# Fitting a minibinder to a Clavibacter transcriptional regulator

The binder covers a mostly helical surface on the organic hydroperoxide resistance transcriptional regulator from Clavibacter. Leucine and valine side chains form a nonpolar patch there, with prolines, aromatic rings and polar or charged groups nearby. The starting design is an 87-residue minibinder that lays its third helix across this surface.

Target sequence: MAQRSLTLLQDETGVLLAAASRAVVSLYRPLLQPLNLTHPQYLVLLALDEEEPQAVVDLAEKLHLTPGTLSPLLKRLEVFGYVTRFRDMTDERRLSVGLTDAGREMLPVIWRVGDQVRRDIAGEDAGDSALRDLLQDVLDRATAQEQEQVHDDPDASAADRD

Starting binder sequence: STEEEDEEIEGMLDELEAMVDELEEMLEENAPLEELQALAQEIQELLNEIEERMEEVDASQAVTKRYYKIRPRFGISNFEVHMRARQ

Co-folded model of the target and the binder:
Amino acid sequence: MAQRSLTLLQDETGVLLAAASRAVVSLYRPLLQPLNLTHPQYLVLLALDEEEPQAVVDLAEKLHLTPGTLSPLLKRLEVFGYVTRFRDMTDERRLSVGLTDAGREMLPVIWRVGDQVRRDIAGEDAGDSALRDLLQDVLDRATAQEQEQVHDDPDASAADRD
Amino acid sequence: STEEEDEEIEGMLDELEAMVDELEEMLEENAPLEELQALAQEIQELLNEIEERMEEVDASQAVTKRYYKIRPRFGISNFEVHMRARQ
């Protein structure tokens, strides 16, 4: 009885993290709408800025998306002229993606979007590296647990390998 | 698409490019925000018309490529108008 009444939803770290994540993503929307980009498309461009070209499977893993979710995002970015998809010369079964010149020209504006959201969350002088380290640690731990669950349930892991 | 349909869209692209050129110039000259927003809205409406027409006629690769060379210029300019409005 007393245990239930004293436990508040806002005191649950997982609930707070999920709510914070949704709130942060919502800060991107008004900045990305003028650019005609969705948040996942913005993340694709950031990931390609870090390293291009990348295999689609590697990009999907980095973004925590399935290839089925990523494929339509890439197709639309290719229509916009920001990315190009191609078969790797060393492995024709491997679809890769890279930036075009137009995609690279968008990167300075993409950086400004990220900088603005960072300022909105933490201010210019806030120790955003400490927050980033904590969030990375949470991500690493959650990913390790997810991989352990997949490994311990062979049927589930086999079905989910898009 | 026919050559006549492509020429129609090329004319719309000429207009689009001129309007984007004007928006870029107005931004460099620090035109009043209301004027920037009005032109950006007109450009957006023309963009929508061009995209709809290109889809209707299954526009040629050349026309489509030209459109997507102009579109990012507007995206960047429109973002700048938005950022000035946030001030």

All structures and binding outcomes described here are computed, not measured. Each candidate is made from the best design so far, called the parent, and is compared with it.

## 1. Arg71Glu

Once Arg71Glu is made, the predicted interaction with the target is severely undermined. In the parent, Arg71 lies on the third helix and rests against target Asn36. Glutamate shortens the side chain and reverses its charge, and either change may suit this spot poorly. The candidate cannot be placed reliably on the target, so the cause is uncertain. The parent is kept.

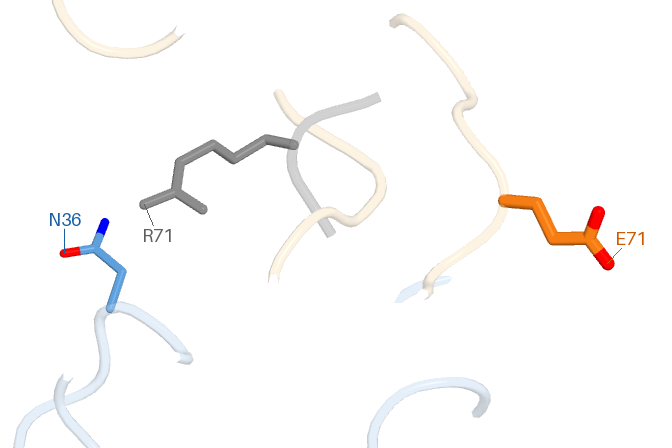
Arg71Glu near target Asn36, with the candidate laid onto the parent's pose, the old side chain in gray, the new one in orange and the target residue in blue. In every panel, a dashed line is a polar contact in that particular model; the text follows the consensus of the predictions, so the two can differ.

## 2. Phe79Ile and Arg86Lys

Predicted affinity with Phe79Ile and Arg86Lys is badly compromised. Binder Phe79 sits among target Leu31, Leu35, Val109, Arg112 and Val113. Farther along the helix, Arg86 touches target Leu31 and Gln116 and forms a salt bridge with Asp120.

The mutations preserve hydrophobicity and charge respectively, yet no dependable binding arrangement emerges. Side-chain shape probably matters, although the loss cannot be assigned to either mutation alone. Both are dropped.

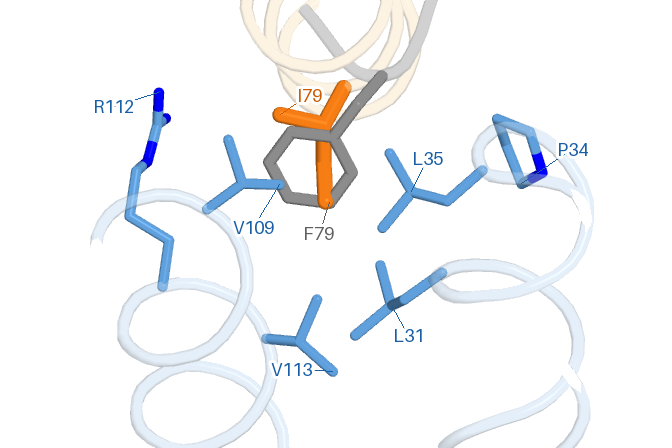
Phe79Ile among target Leu31, Pro34, Leu35, Val109, Arg112 and Val113.

## 3. Phe79His

As a result of Phe79His, computed affinity decreases sharply. Histidine keeps a flat ring but is smaller and more polar, so it plausibly makes a poor partner for the target leucines and valines that surround binder Phe79. The modelled complex is too uncertain to show new contacts, and phenylalanine stays.

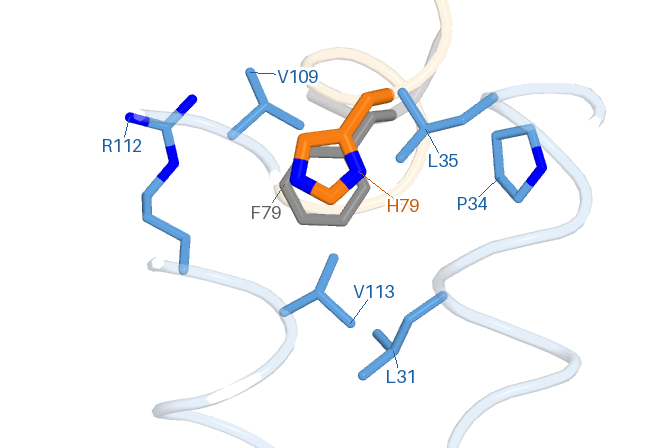
Phe79His beside the target patch containing Leu31, Leu35, Val109 and Val113.

## 4. Arg71Trp and Met83Arg

The candidate carrying Arg71Trp and Met83Arg is predicted to form a much less stable complex. In the parent, Arg71 meets target Asn36 and Met83 meets target Gln116; the candidate has no trustworthy placement. A bulky indole may fit poorly at the first site, or a new positive charge may be unwelcome at the second. These possibilities cannot be separated, and neither mutation is kept.

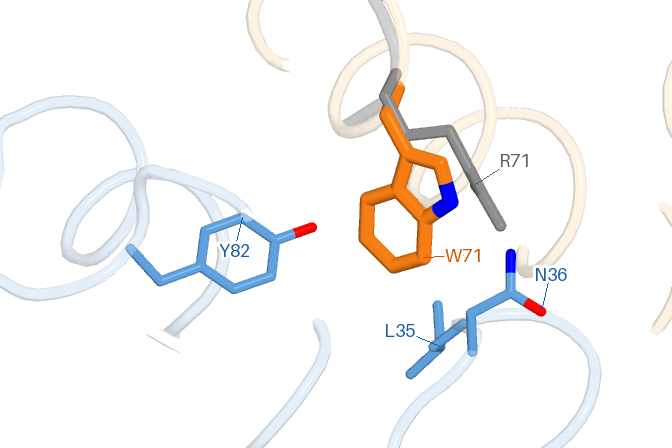
Arg71Trp with target Leu35, Asn36 and Tyr82.

## 5. Ile76Arg

With Ile76Arg in place, the binder is expected to hold the target more tightly. Binder Ile76, on the third helix, lies against target Met106 and Val109. Arginine retains those contacts and adds a salt bridge to target Glu105.

The likely advantage is arginine's dual character: its hydrocarbon stem can cover nonpolar surface while its charged tip reaches a polar partner. This candidate becomes the parent.

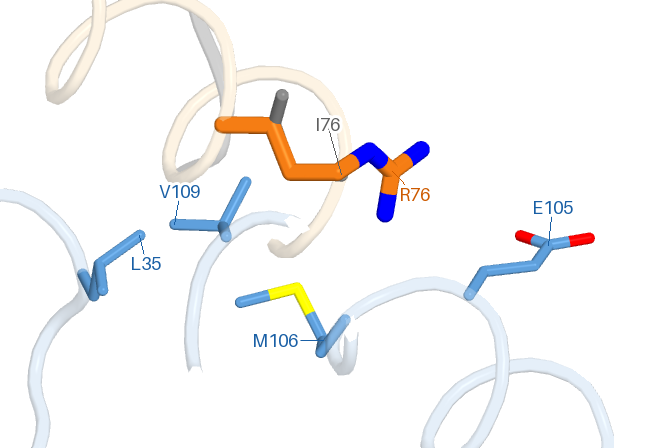
Ile76Arg with target Leu35, Glu105, Met106 and Val109.

## 6. Gly75Asn

The binding prediction for Gly75Asn is a large loss. Binder Gly75 only grazes target Pro34 and Leu35, but light contact does not imply spare room. Having no side chain, glycine may let the helix approach more closely than asparagine allows. Crowding remains an inference, since the candidate yields no reliable complex. Glycine is retained.

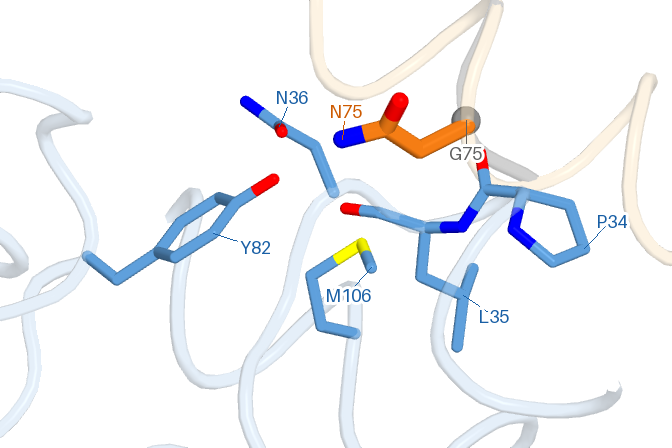
Gly75Asn laid onto the parent's pose, near target Pro34, Leu35, Asn36, Tyr82 and Met106.

## 7. Phe79Gln

Once Phe79Gln is introduced, the modelled interaction is greatly weakened. A flexible polar amide replaces the ring seated among the target's leucines and valines, and the binder's position becomes uncertain. As with histidine, the probable cost is lost nonpolar packing together with a polar group that is hard to bury. The parent stands.

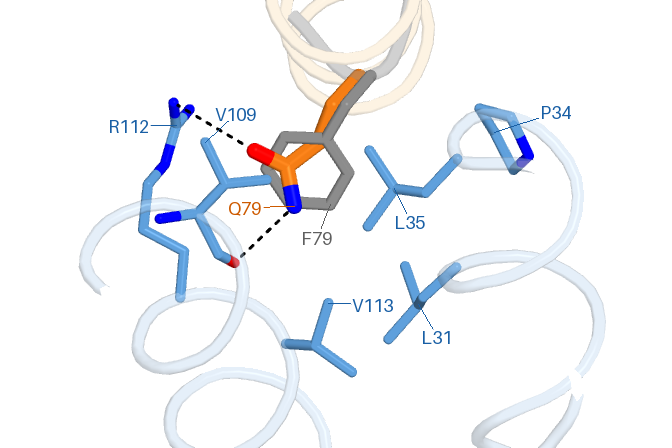
Phe79Gln facing target Leu31, Pro34, Leu35, Val109, Arg112 and Val113.

## 8. Pro72Arg and His82Glu

Predicted affinity with Pro72Arg and His82Glu is improved. Binder Pro72 touches target Tyr82. Arg72 keeps that contact, reaches target Ala102 and donates a hydrogen bond to the backbone of target Phe80. Removing a proline may also relieve strain in the helix. At binder position 82, glutamate rests on target Pro34 just as histidine does.

Elsewhere, binder Arg76 loses its salt bridge to target Glu105, and binder Arg86 no longer packs against target Gln116. The new contacts point toward Arg72 as a source of the gain, but the result belongs to the pair. Both mutations are carried forward.

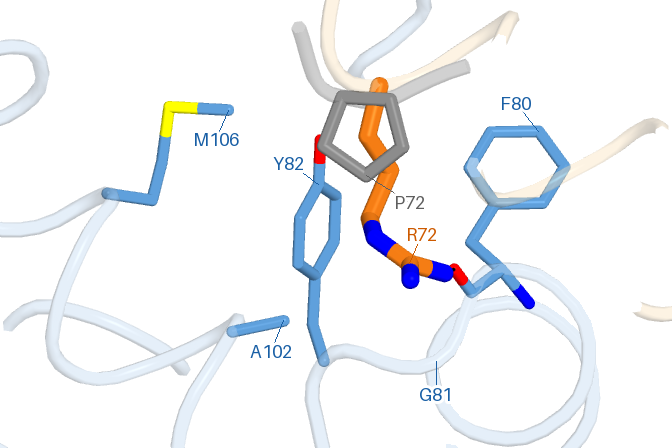
Pro72Arg with target Phe80, Gly81, Tyr82, Ala102 and Met106.

## 9. Glu52Ala and Thr64Gln

After Glu52Ala and Thr64Gln, computed affinity holds at about the parent's level. Binder position 52 is on the second helix and position 64 on the third, and neither makes lasting contact with the target before or after mutation. A hydrogen bond appears between binder Asn78 and the backbone of target Pro34, without an evident overall benefit. The parent is unchanged.

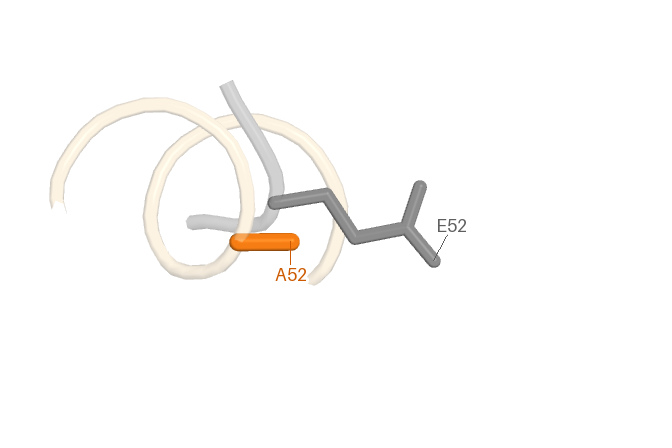
Glu52Ala, with no target residue close enough to be drawn.

## 10. Asn78Pro

The Asn78Pro mutation is predicted to be strongly destabilizing for binding. Binder Asn78 leans on target Pro34, whereas the proline candidate has no well-defined bound position. Proline lacks the backbone amide hydrogen used in helical hydrogen bonding, so it may distort the helix immediately beside binder Phe79. It also removes a side chain able to bond to the target backbone. Asparagine stays.

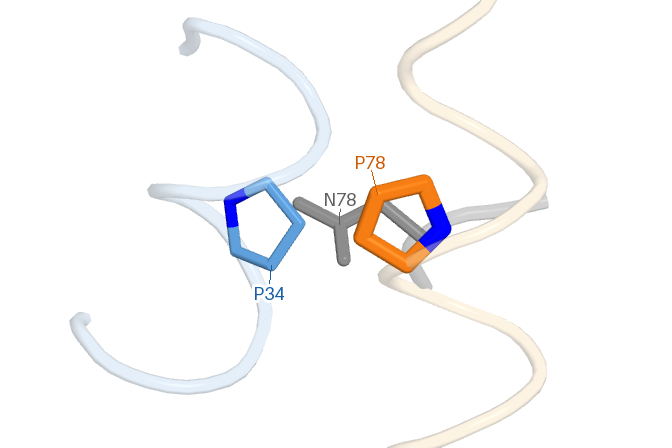
Asn78Pro next to target Pro34.

## 11. Arg86Gln

With Arg86Gln, the binder is expected to bind more loosely. Near the binder's C terminus, Arg86 lies against target Leu31 and pairs with target Asp120. The shorter, neutral glutamine loses the salt bridge and only brushes target Leu31 and Gln116. Both reach and positive charge appear useful here, and arginine is kept.

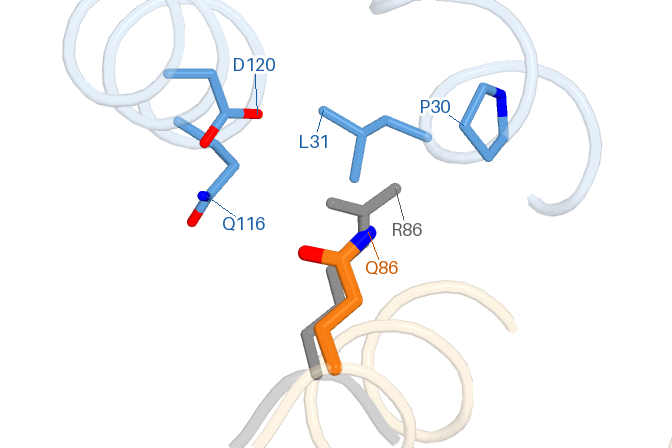
Arg86Gln with target Pro30, Leu31, Gln116 and Asp120.

## 12. Glu80Arg

For Glu80Arg, the prediction is a large loss of binding. Binder Glu80 forms a salt bridge with target Arg112, which also contacts binder Phe79. The mutation would put like charges face to face. Repulsion is a reasonable explanation, though there is no credible model of the new complex to confirm it. The mutation is discarded.

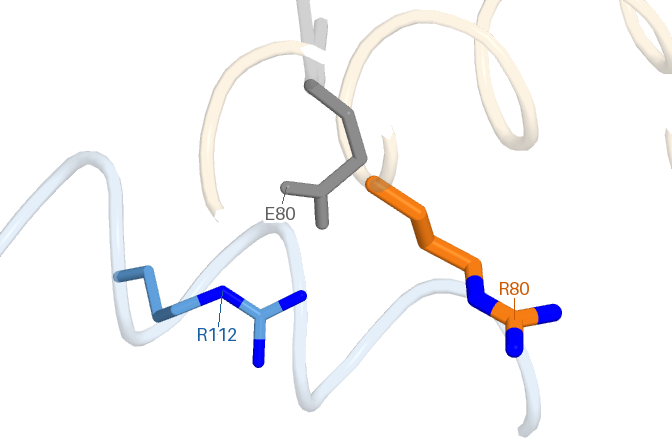
Glu80Arg opposite target Arg112.

## 13. Arg71Phe

Once Arg71Phe is made, the predicted interaction is strengthened. Phenylalanine preserves arginine's contact with target Asn36 and also meets target Phe80. Farther along the helix, binder Asn78 gains a hydrogen bond to the backbone of target Pro34.

Position 71 therefore does not seem to require a positive charge. It may instead reward a side chain that offers packing surface, of which glutamate has little. Tryptophan could be too large, but its pairing with Met83Arg leaves that question open. This candidate becomes the parent.

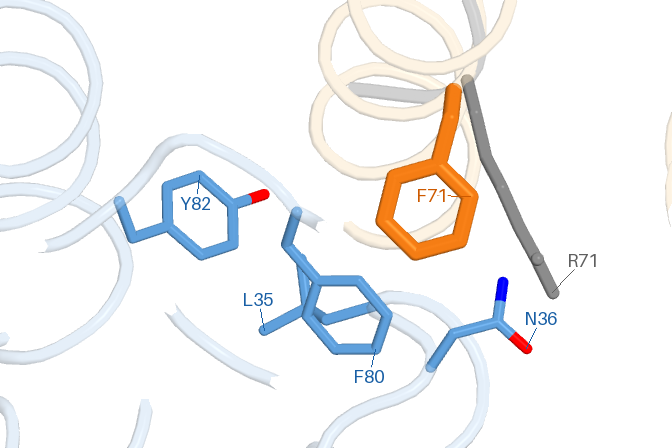
Arg71Phe with target Leu35, Asn36, Phe80 and Tyr82.

## 14. Arg72Lys

Modelled affinity with Arg72Lys is compromised. Lysine keeps the hydrogen bond to the backbone of target Phe80 and the packing with target Tyr82 and Ala102, so the local contacts do not explain the decline. Binder Arg76 does lose its contact with target Met106, which may reflect a small rearrangement when arginine's broad guanidinium group gives way to an amine. Arg72 is retained.

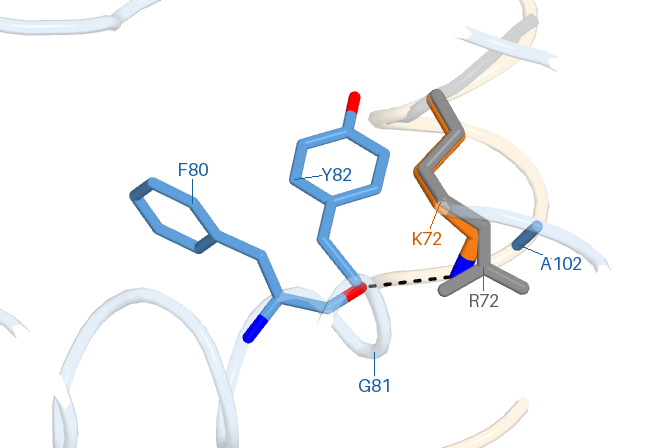
Arg72Lys with target Phe80, Gly81, Tyr82 and Ala102.

## 15. Phe79Val and Met83Ile

As a result of Phe79Val and Met83Ile, predicted affinity falls steeply. Valine gives up phenylalanine's packing in the nonpolar patch and merely skims target Pro34. Binder Met83 has only glancing contact with target Leu31, Arg112 and Gln116 in this parent, and isoleucine makes none that persists.

The vacated patch is the likelier cause, in keeping with the other replacements of Phe79, but a contribution from Met83Ile cannot be excluded. Neither mutation is adopted.

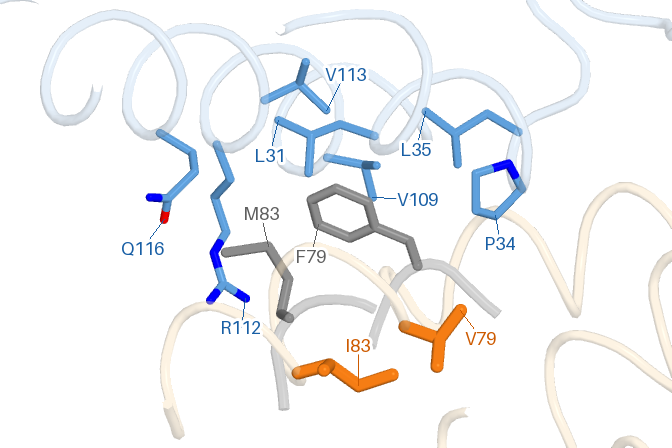
Phe79Val and Met83Ile with target Leu31, Pro34, Leu35, Val109, Arg112, Val113 and Gln116.

## 16. Phe71Tyr

The Phe71Tyr mutation is computed to destabilize binding. Tyrosine keeps the ring contacts with target Asn36 and Phe80 and adds a hydrogen bond to Asn36, so the contacts alone do not account for the result. One possibility is that the new bond fails to repay the cost of stripping water from the hydroxyl group. Phenylalanine stays.

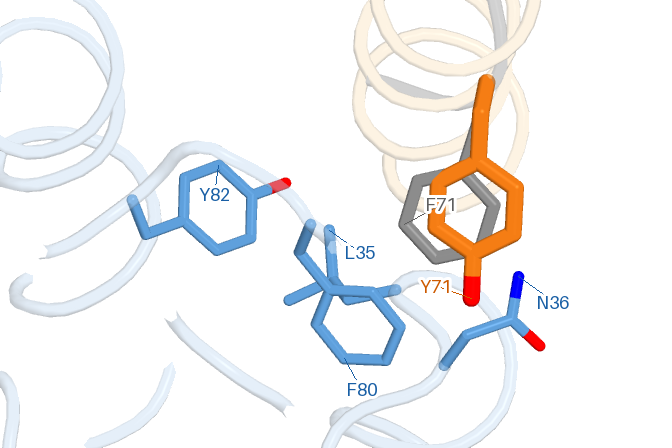
Phe71Tyr with target Leu35, Asn36, Phe80 and Tyr82.

## The resulting design

Candidate 13 is the best design overall, with predicted binding far better than that of the starting binder and a confidently modelled interface. It carries Arg71Phe, Pro72Arg, Ile76Arg and His82Glu, all on the third helix.

Final binder sequence: STEEEDEEIEGMLDELEAMVDELEEMLEENAPLEELQALAQEIQELLNEIEERMEEVDASQAVTKRYYKIFRRFGRSNFEVEMRARQ

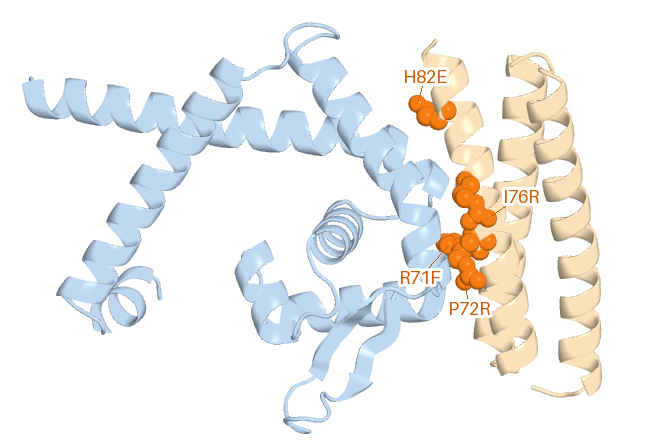
The whole final complex, with the target in pale blue, the binder in pale orange and the side chains that differ from the start as orange spheres.

## What this target wants from a binder

The predictions favor a helix that sets phenylalanine at position 79 against target Leu31, Leu35, Val109 and Val113. They also favor phenylalanine at binder position 71, beside target Asn36 and Phe80. Binder Tyr68 extends the packing to target Val79 and Phe80, although its importance is untested.

Around these rings, the predictions favor long charged side chains that also pack. Binder Arg72 bonds to the backbone of target Phe80 and outperforms lysine. Binder Arg76 covers target Met106 and Val109, though its salt bridge to Glu105 does not persist. Complementary charges are preferred at binder Glu80, facing target Arg112, and at binder Arg86, facing target Asp120. Binder Asn78 and Glu82 meet target Pro34, and Glu51 on the binder's second helix pairs with the target's own Arg76; the separate contributions of Glu82 and Glu51 are unknown.

The predictions argue against smaller or more polar residues at binder position 79, glutamate or tyrosine in place of phenylalanine at 71, asparagine in place of Gly75, proline at 78, a positive charge at 80 and glutamine at 86. On this surface, they favor preserving close nonpolar fit and the charge pairs with target Arg112 and Asp120, and an added hydrogen bond does not by itself ensure a predicted gain.